# Mutating a nanobody against a DUF4313 protein

The target is a DUF4313 domain-containing protein from Flavobacteriaceae.

Target sequence: MKIRIRGNSVRFRLTKDEVEILCRTNYIEEITNFPSIDFSYAVGVSDVKELAIDFTNNKIFLHVPEKLIEGWYFNNKVGFSHTAPTNNNRTIDILLEKDFTCLEDRGEDESNNYPNPKSLAN

Starting nanobody, numbered sequentially along the chain: QVQLQESGGGLVQAGGSLRLSCAASGTSDPISWMGWYRQAPGKEREFVATIVSGDYKNYADSVKGRFTISRDNAKNTVYLQMNSLKPEDTAVYYCAVKLRSNSLEEYWGQGTQVTVSS

Here is the predicted structure of the unmutated complex.
Amino acid sequence: MKIRIRGNSVRFRLTKDEVEILCRTNYIEEITNFPSIDFSYAVGVSDVKELAIDFTNNKIFLHVPEKLIEGWYFNNKVGFSHTAPTNNNRTIDILLEKDFTCLEDRGEDESNNYPNPKSLAN
Amino acid sequence: QVQLQESGGGLVQAGGSLRLSCAASGTSDPISWMGWYRQAPGKEREFVATIVSGDYKNYADSVKGRFTISRDNAKNTVYLQMNSLKPEDTAVYYCAVKLRSNSLEEYWGQGTQVTVSS
Repeated sequence: MKIRIRGNSVRFRLTKDEVEILCRTNYIEEITNFPSIDFSYAVGVSDVKELAIDFTNNKIFLHVPEKLIEGWYFNNKVGFSHTAPTNNNRTIDILLEKDFTCLEDRGEDESNNYPNPKSLAN
Repeated sequence: QVQLQESGGGLVQAGGSLRLSCAASGTSDPISWMGWYRQAPGKEREFVATIVSGDYKNYADSVKGRFTISRDNAKNTVYLQMNSLKPEDTAVYYCAVKLRSNSLEEYWGQGTQVTVSS
């Protein structure tokens, strides 16, 4: 599972197997073991109306309404987005997306990614 | 080897209560996610409730307000308090856990039968 943070924008990208796990168990988490402390980021189904995100206890938790991901493993929906207010009169952009196969070789294992829509259209 | 032991199932009259327990053993890894699922005869296994680290809880709409999930981290045990039981709650209830070190794999108990008579 990939996370991208750029200022007040947070993007989660899930492989095919990770989308299946999220839809099946309503939760997926990844841990980065730093020398002093562990950091984690997770996607979980919660009782929320829209995508919501927060950072507590060294964990970024993306809360997802169940209805948004219902059937997501099987359909062609790329992902979901929401812009939420923060406590500083600012906003945070939240993206949850399928991880598509890169057209460029990066030396990463992409065998479990979704097919790139551009490669399928040809 | 993670091993899960469910207990607390049984026969109860409609409107009654049961408390399910699931104890996890055979691992030194912290448990990050614990859940309850159920399967009625001839139906697919369905989500009931989950609890994650930090006490975030989630419930299926069919059980909201009637069921309560909780955990005891010292005992590696998850509980499901089931109140106001209905005949449609009749199922085998399975507990599931994920280890903190691997969220891609869950471990399942053998299940405990809950039967609610009208």

All structures and binding effects here are computational predictions, not experimental measurements.

## Candidate 1: N58Q, L104K, E106R

Problem: What do N58Q in CDR2 and L104K and E106R in CDR3 do to the starting nanobody?

Solution: They are predicted to be severely damaging. Originally, N58 rests on target V45, L104 sits against target I21 and I28, and E106 forms a salt bridge with target R24. The candidate cannot be placed reliably, perhaps because it puts one positive charge by a hydrophobic patch and another by an arginine. The start remains the working design.

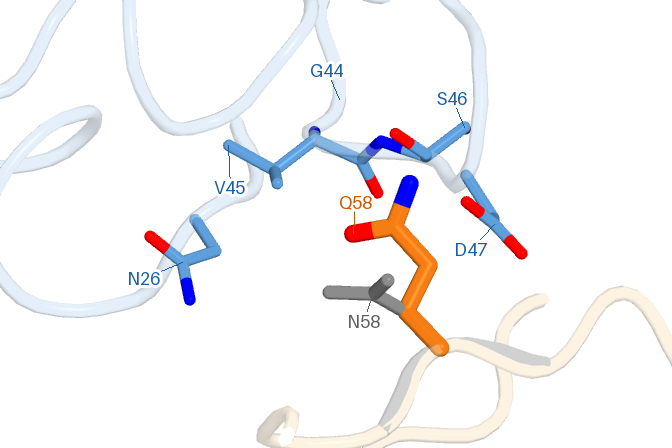
N58Q overlaid on the earlier pose near target N26, V45 and D47, with the old side chain gray, the new one orange and target residues blue. Only one of the repeated predictions is pictured each time, with dashes for its possible hydrogen bonds; the description keeps to bonds found in a majority of the models.

## Candidate 2: Y56F, R100K

Problem: How do two conservative mutations, Y56F in CDR2 and R100K in CDR3, fare?

Solution: The pair is predicted to be damaging and is dropped. F56 still meets target F61 and adds target H63. K100 stays against target I31 but loses the arginine's salt bridge to target D38, possibly because lysine has less reach. Either mutation could be responsible.

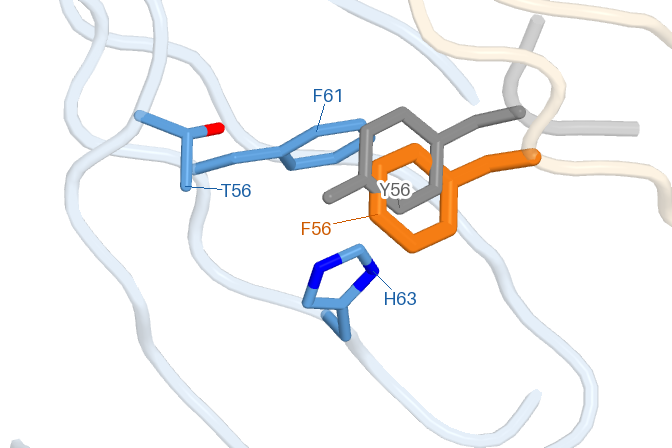
Y56F beside target T56, F61 and H63.

## Candidate 3: W33A, S103H

Problem: What follows from W33A in CDR1 with S103H in CDR3?

Solution: The predicted effect is severely damaging, so neither is kept. W33 covers target T25 and Y27, while S103 touches target I28 and E29 and hydrogen-bonds to the latter's backbone. No dependable pose emerges for the candidate. Trimming tryptophan to a methyl group may leave too little packing surface.

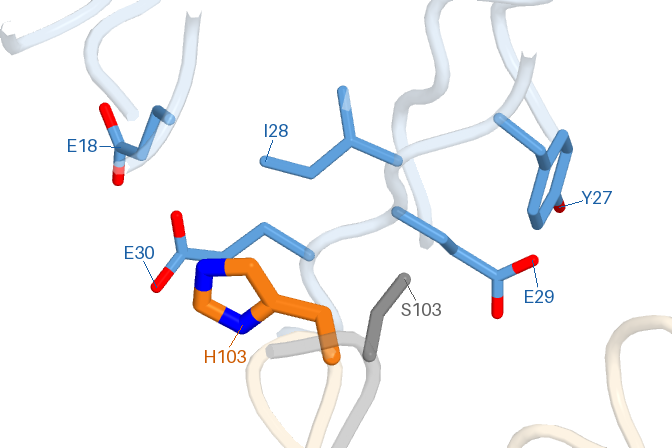
S103H among target E18, I28, E29 and E30.

## Candidate 4: Y56D, N58R, R100F

Problem: Where do Y56D, N58R and R100F take the design?

Solution: This trio is predicted to be strongly damaging and is discarded. The original residues lie against target F61, V45 and I31, respectively, but the new arrangement is uncertain. Aspartate is probably a poor partner for an aromatic ring, and phenylalanine cannot reproduce the salt bridge to target D38.

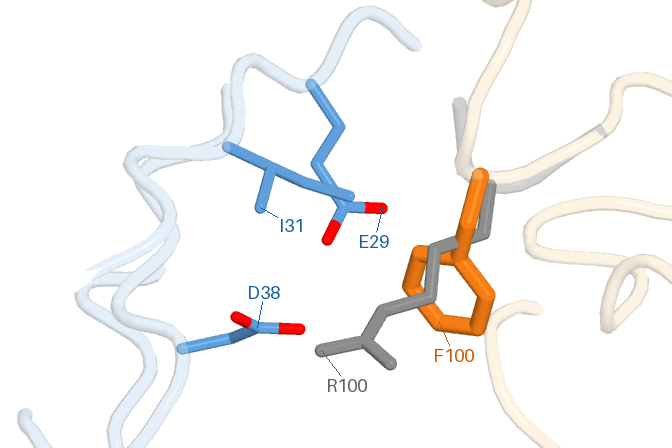
R100F superimposed on the earlier pose, with target E29, I31 and D38.

## Candidate 5: S32A, S103R, E106N

Problem: What if S32A in CDR1 accompanies S103R and E106N?

Solution: The combination is predicted to be severely damaging, and the working design stands. S32 only grazes target E29, so the other mutations seem likelier causes. Arginine may crowd the serine's spot by target I28 and E29, and asparagine lacks the charge that pairs with target R24. Without a trustworthy pose, both ideas are tentative.

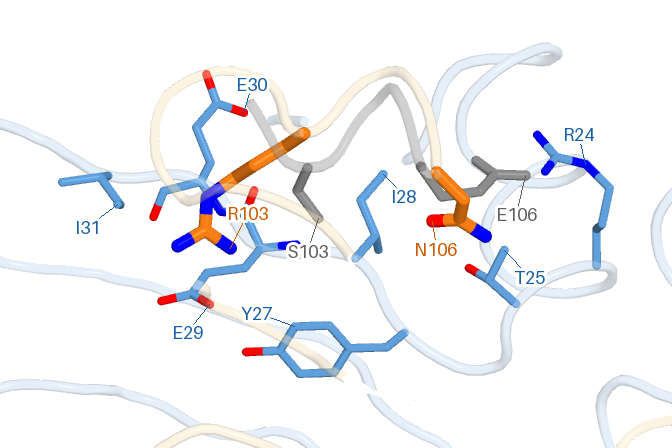
S103R and E106N laid over the earlier pose near target R24, I28 and E29.

## Candidate 6: W33K, V52M, Y56Q

Problem: How does the nanobody respond to W33K plus V52M and Y56Q in CDR2?

Solution: Together they are predicted to be highly damaging and are set aside. W33 and V52 both lean on target Y27, and Y56 on target F61. The candidate finds no convincing orientation, suggesting that these flexible, mostly polar replacements suit the aromatic surface poorly.

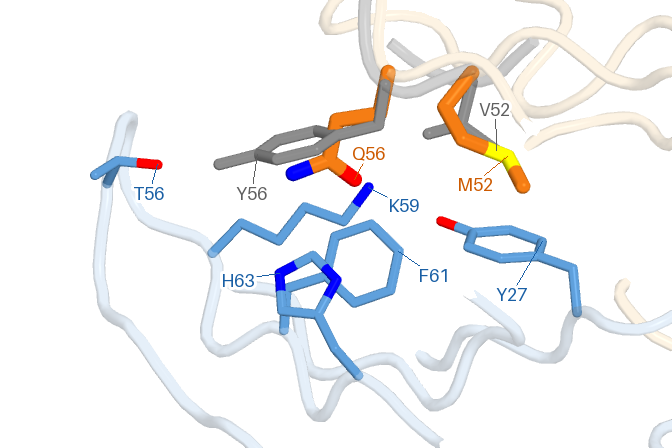
Y56Q and V52M on the earlier pose, beside target Y27, K59 and F61.

## Candidate 7: K98R, S103H

Problem: What comes of pairing K98R with S103H in CDR3?

Solution: The pair is predicted to be advantageous and enters the working design. R98 preserves the lysine's hydrogen bonds to target T25 and the backbone of target Y27. H103 gives up the serine's contacts with target E29 but packs against target E18, I28 and E30, hydrogen-bonding to E18. Elsewhere, binder N58 loses its packing on target V45.

Histidine offers both a flat face and a hydrogen-bond donor, which may suit this acidic patch. S103H was also in candidate 3, however, so its companions matter.

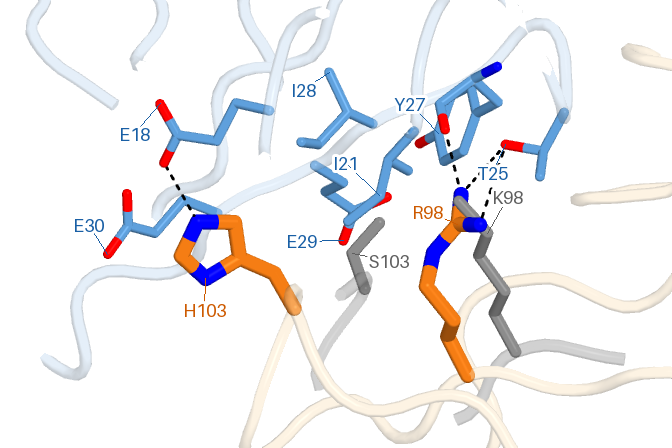
S103H and K98R with target E18, T25, Y27, I28 and E30.

## Candidate 8: Y56R, N58P, E106Q

Problem: What do Y56R, N58P and E106Q do to this working design?

Solution: They are predicted to be severely damaging and go no further. By now, Y56 nestles against target Y27, G44, V45 and F61 and hydrogen-bonds to the target backbone at N26 and V45. N58 also bonds to that V45 backbone, and E106 pairs with target R24. The candidate's placement is unresolved, but arginine may fit the tyrosine's niche badly, and proline may distort CDR2.

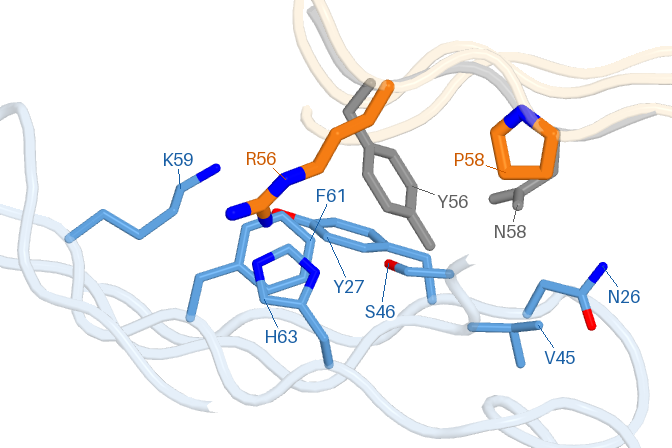
Y56R and N58P overlaid on the earlier pose near target N26, Y27, V45 and F61.

## Candidate 9: W33V, N58R, R100A

Problem: How do W33V, N58R and R100A play out together?

Solution: The predicted effect is advantageous, and all three are carried forward. R58 forms salt bridges with target D47 and E66, hydrogen-bonds to target N26 and lies along target N26 and V45. V33 keeps the contact with target Y27 but not T25, while the binder's framework F47 settles onto target T25 and N26. A100 loses the bridge to target D38 and hardly reaches target I31. The gains around the long, positive R58 plausibly outweigh those losses.

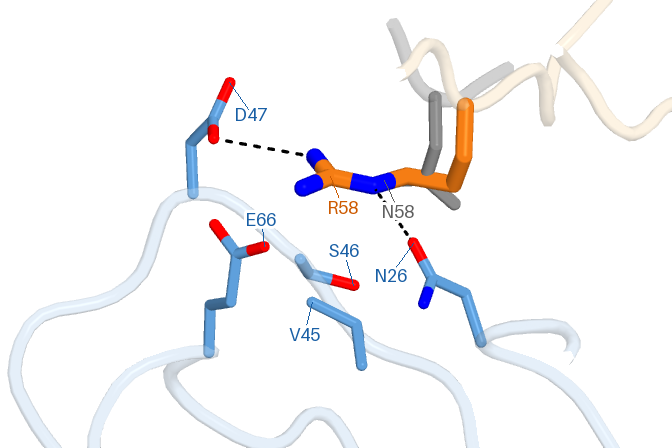
N58R with target N26, V45, D47 and E66.

## Candidate 10: Y56F, R98G, E106K

Problem: What is the effect of combining Y56F, R98G and E106K?

Solution: This set is predicted to be strongly damaging and is rejected. No reliable complex is obtained, though the chemistry suggests reasons. Phenylalanine lacks a hydroxyl to offer the target backbone at N26 and V45, glycine removes the side chain reaching target I21, T25 and Y27, and lysine may repel target R24.

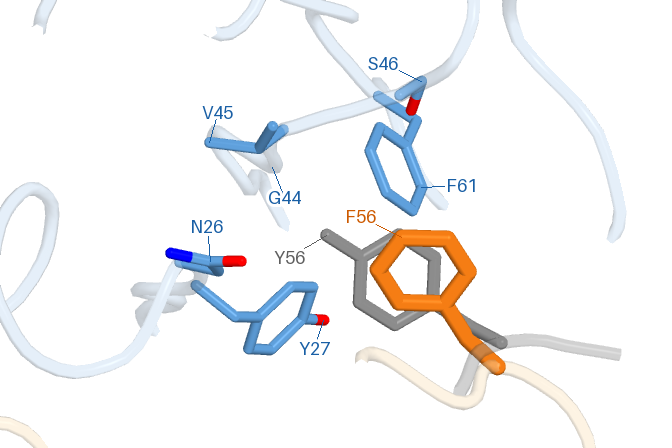
Y56F placed on the earlier pose among target N26, Y27, V45 and F61.

## Candidate 11: R58K, R98I, A100V

Problem: How does a candidate carrying R58K, R98I and A100V compare?

Solution: Its mutations are predicted to be severely damaging, and none is retained. K58 bonds to the target backbone at C23 and R24 instead of bridging to target D47 and E66, so positive charge alone seems insufficient. I98 loses both hydrogen bonds and merely brushes target I21. Binder F47 also loses its packing. New contacts, including V100 against target E29 and I31, apparently cannot compensate.

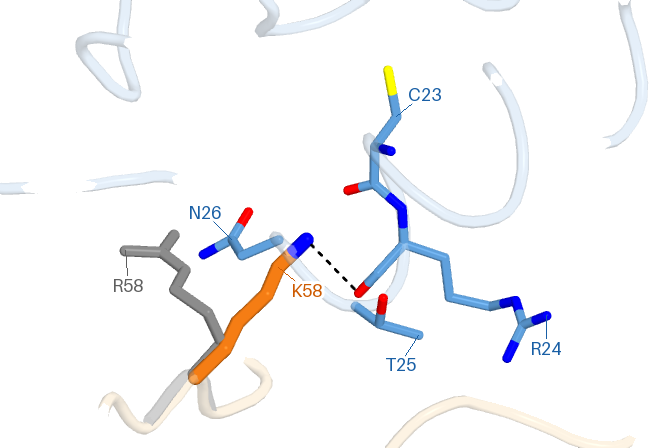
R58K near target C23, R24, T25 and N26, with the old binder laid onto the new pose.

## Candidate 12: V33A, A100R

Problem: What happens when V33A comes with the reversion A100R?

Solution: A damaging effect is predicted, leaving the working design unchanged. A33 scarcely reaches target Y27, and binder F47 slips off target N26, although framework Y37 gains contacts with target R24. R100 returns to target I31 without a salt bridge. As in candidate 3, alanine may be too small for position 33.

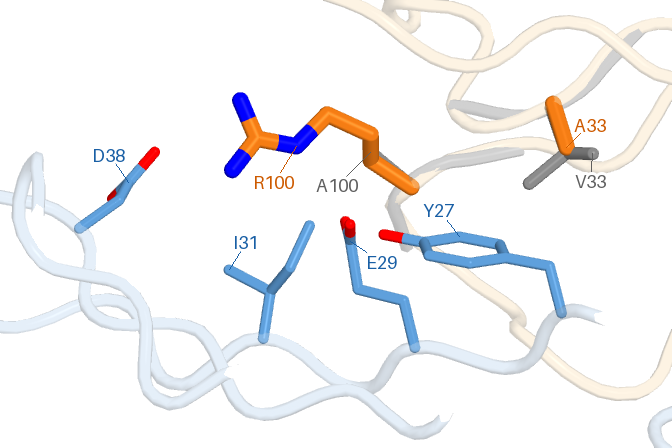
A100R and V33A with target Y27, E29, I31 and D38.

## Candidate 13: P30S, A100R

Problem: And if A100R is paired with P30S in CDR1?

Solution: This pair is predicted to be tolerated, with no clear gain, and is not adopted. Neither proline nor serine at binder position 30 makes lasting contact. R100 recovers both the packing on target I31 and the bridge to target D38, which suggests that this exchange brings little by itself.

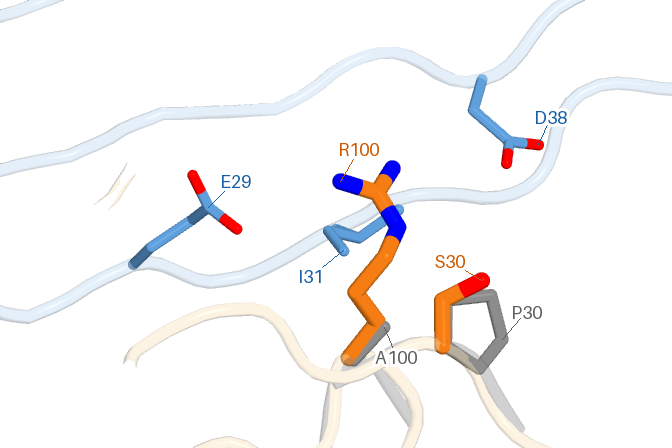
A100R and P30S, shown with target E29, I31 and D38.

## Candidate 14: T50V, E106S

Problem: What results from T50V in CDR2 alongside E106S?

Solution: The mutations are predicted to be tolerated, about level with the working design, which stays. V50 skims the target near T25, much as threonine does. S106 gives up the salt bridge to target R24, and binder R58 loses its hydrogen bond to target N26. The bridge therefore looks dispensable here, so its loss alone may not explain the earlier candidates that changed E106.

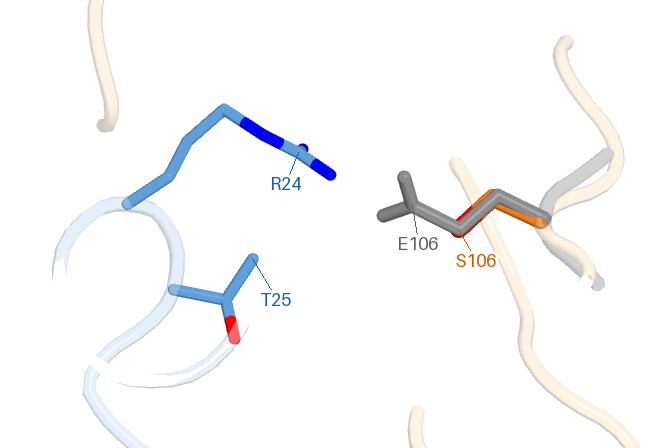
E106S beside target R24 and T25.

## Candidate 15: V33F, Y56N, L104I

Problem: Where do V33F, Y56N and L104I leave the nanobody?

Solution: They are predicted to be damaging and are not kept. F33 covers target T25 and Y27, I104 sits more firmly on target I21, and binder S53 gains hydrogen bonds to target E29 and K59. However, N56 retains only target F61 from the tyrosine's network, binder F47 loses its packing, and R58 loses the bridge to target D47. Those losses probably dominate.

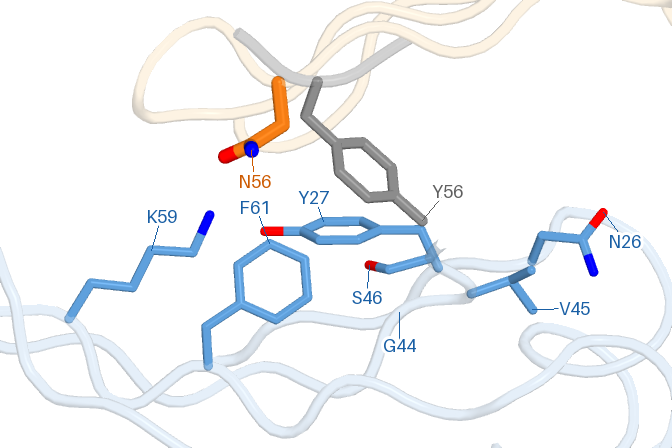
Y56N among target N26, Y27, G44, V45 and F61.

## Candidate 16: S53D, G54E, A100R

Problem: What do S53D and G54E in CDR2 do together with A100R?

Solution: The trio is predicted to be advantageous and joins the working design. R100 again lies against target I31 and bridges to target D38, while binder positions 53 and 54 have no persistent contact before or after. Candidate 13 restored the same bridge without a gain, so the contacts do not explain the difference. An effect on loop shape or longer-range electrostatics is possible.

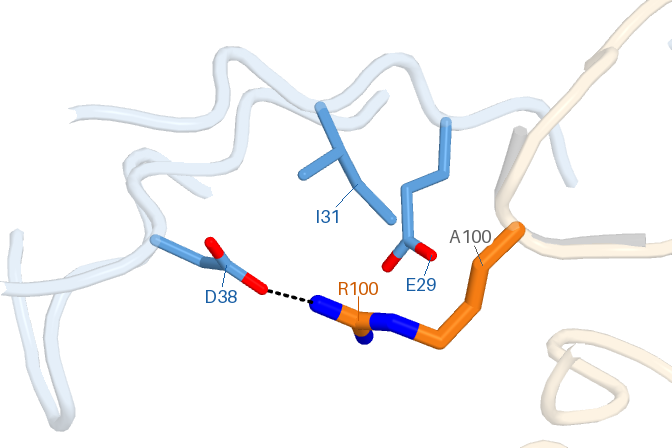
A100R beside target E29, I31 and D38.

## Candidate 17: R98V, R100A

Problem: How does the design fare with R98V and R100A?

Solution: The pair is predicted to be severely damaging and is dropped. V98 loses the arginine's hold on target I21, T25 and Y27, and A100 forfeits the bridge to target D38. Binder F47 and R58 also lose packing around target N26. Since earlier working designs accommodated A100, R98V is the likelier cause.

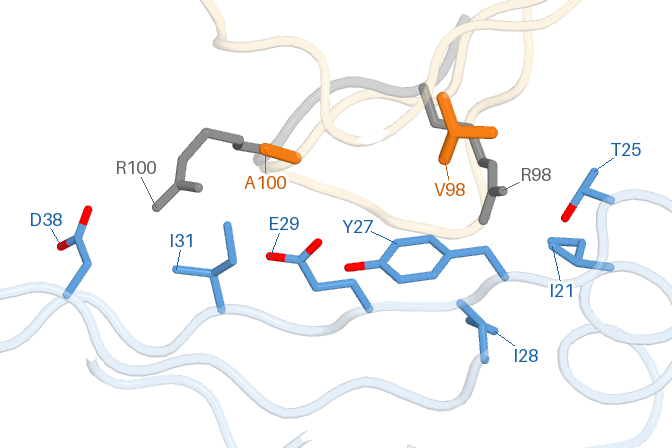
R98V and R100A with target I21, T25, Y27, I31 and D38.

## The resulting design: W33V, S53D, G54E, N58R, K98R, S103H

Candidate 16 is the best overall. It is predicted to be far better than the start, with a confidently modelled interface.

Final sequence: QVQLQESGGGLVQAGGSLRLSCAASGTSDPISVMGWYRQAPGKEREFVATIVDEDYKRYADSVKGRFTISRDNAKNTVYLQMNSLKPEDTAVYYCAVRLRSNHLEEYWGQGTQVTVSS

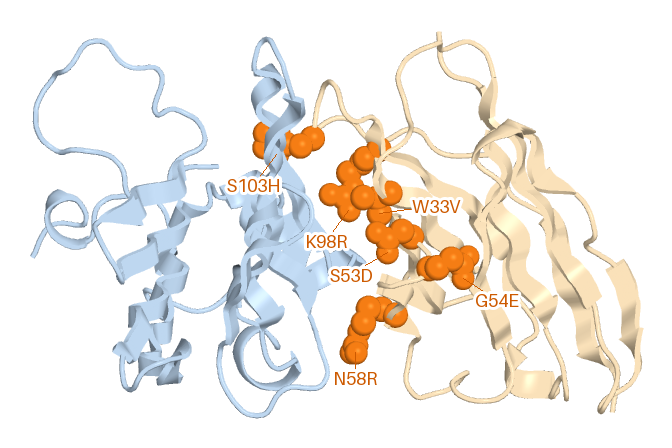
The whole final complex, with the target pale blue, the binder pale orange and side chains that differ from the start as orange spheres.

## What this target wants from a binder

The predictions favor an interface built on binder positions 56, 58 and 98, though mutations always came in groups and individual roles are inferred. Tyrosine at 56 combines aromatic packing with hydrogen bonds to the target backbone. Arginine at 58 reaches the target's acidic D47 and E66. Position 98 suits a long hydrogen-bond donor, arginine or lysine, for target T25 and the Y27 backbone.

Around these, the models favor hydrophobic side chains at binder 33 and 52 against target Y27, with valine sufficient, and framework F47 over target T25 and N26. Histidine at 103 suits the patch around target E18. The salt bridges from binder R100 and E106 appear less essential.

The predictions argue against replacing Y56, putting glycine or a branched hydrophobic residue at 98, or shrinking position 33 to alanine. Positive charges at binder 104 or 106, near target I21 and R24, also look best avoided, as they appear only in combinations predicted to be severely damaging.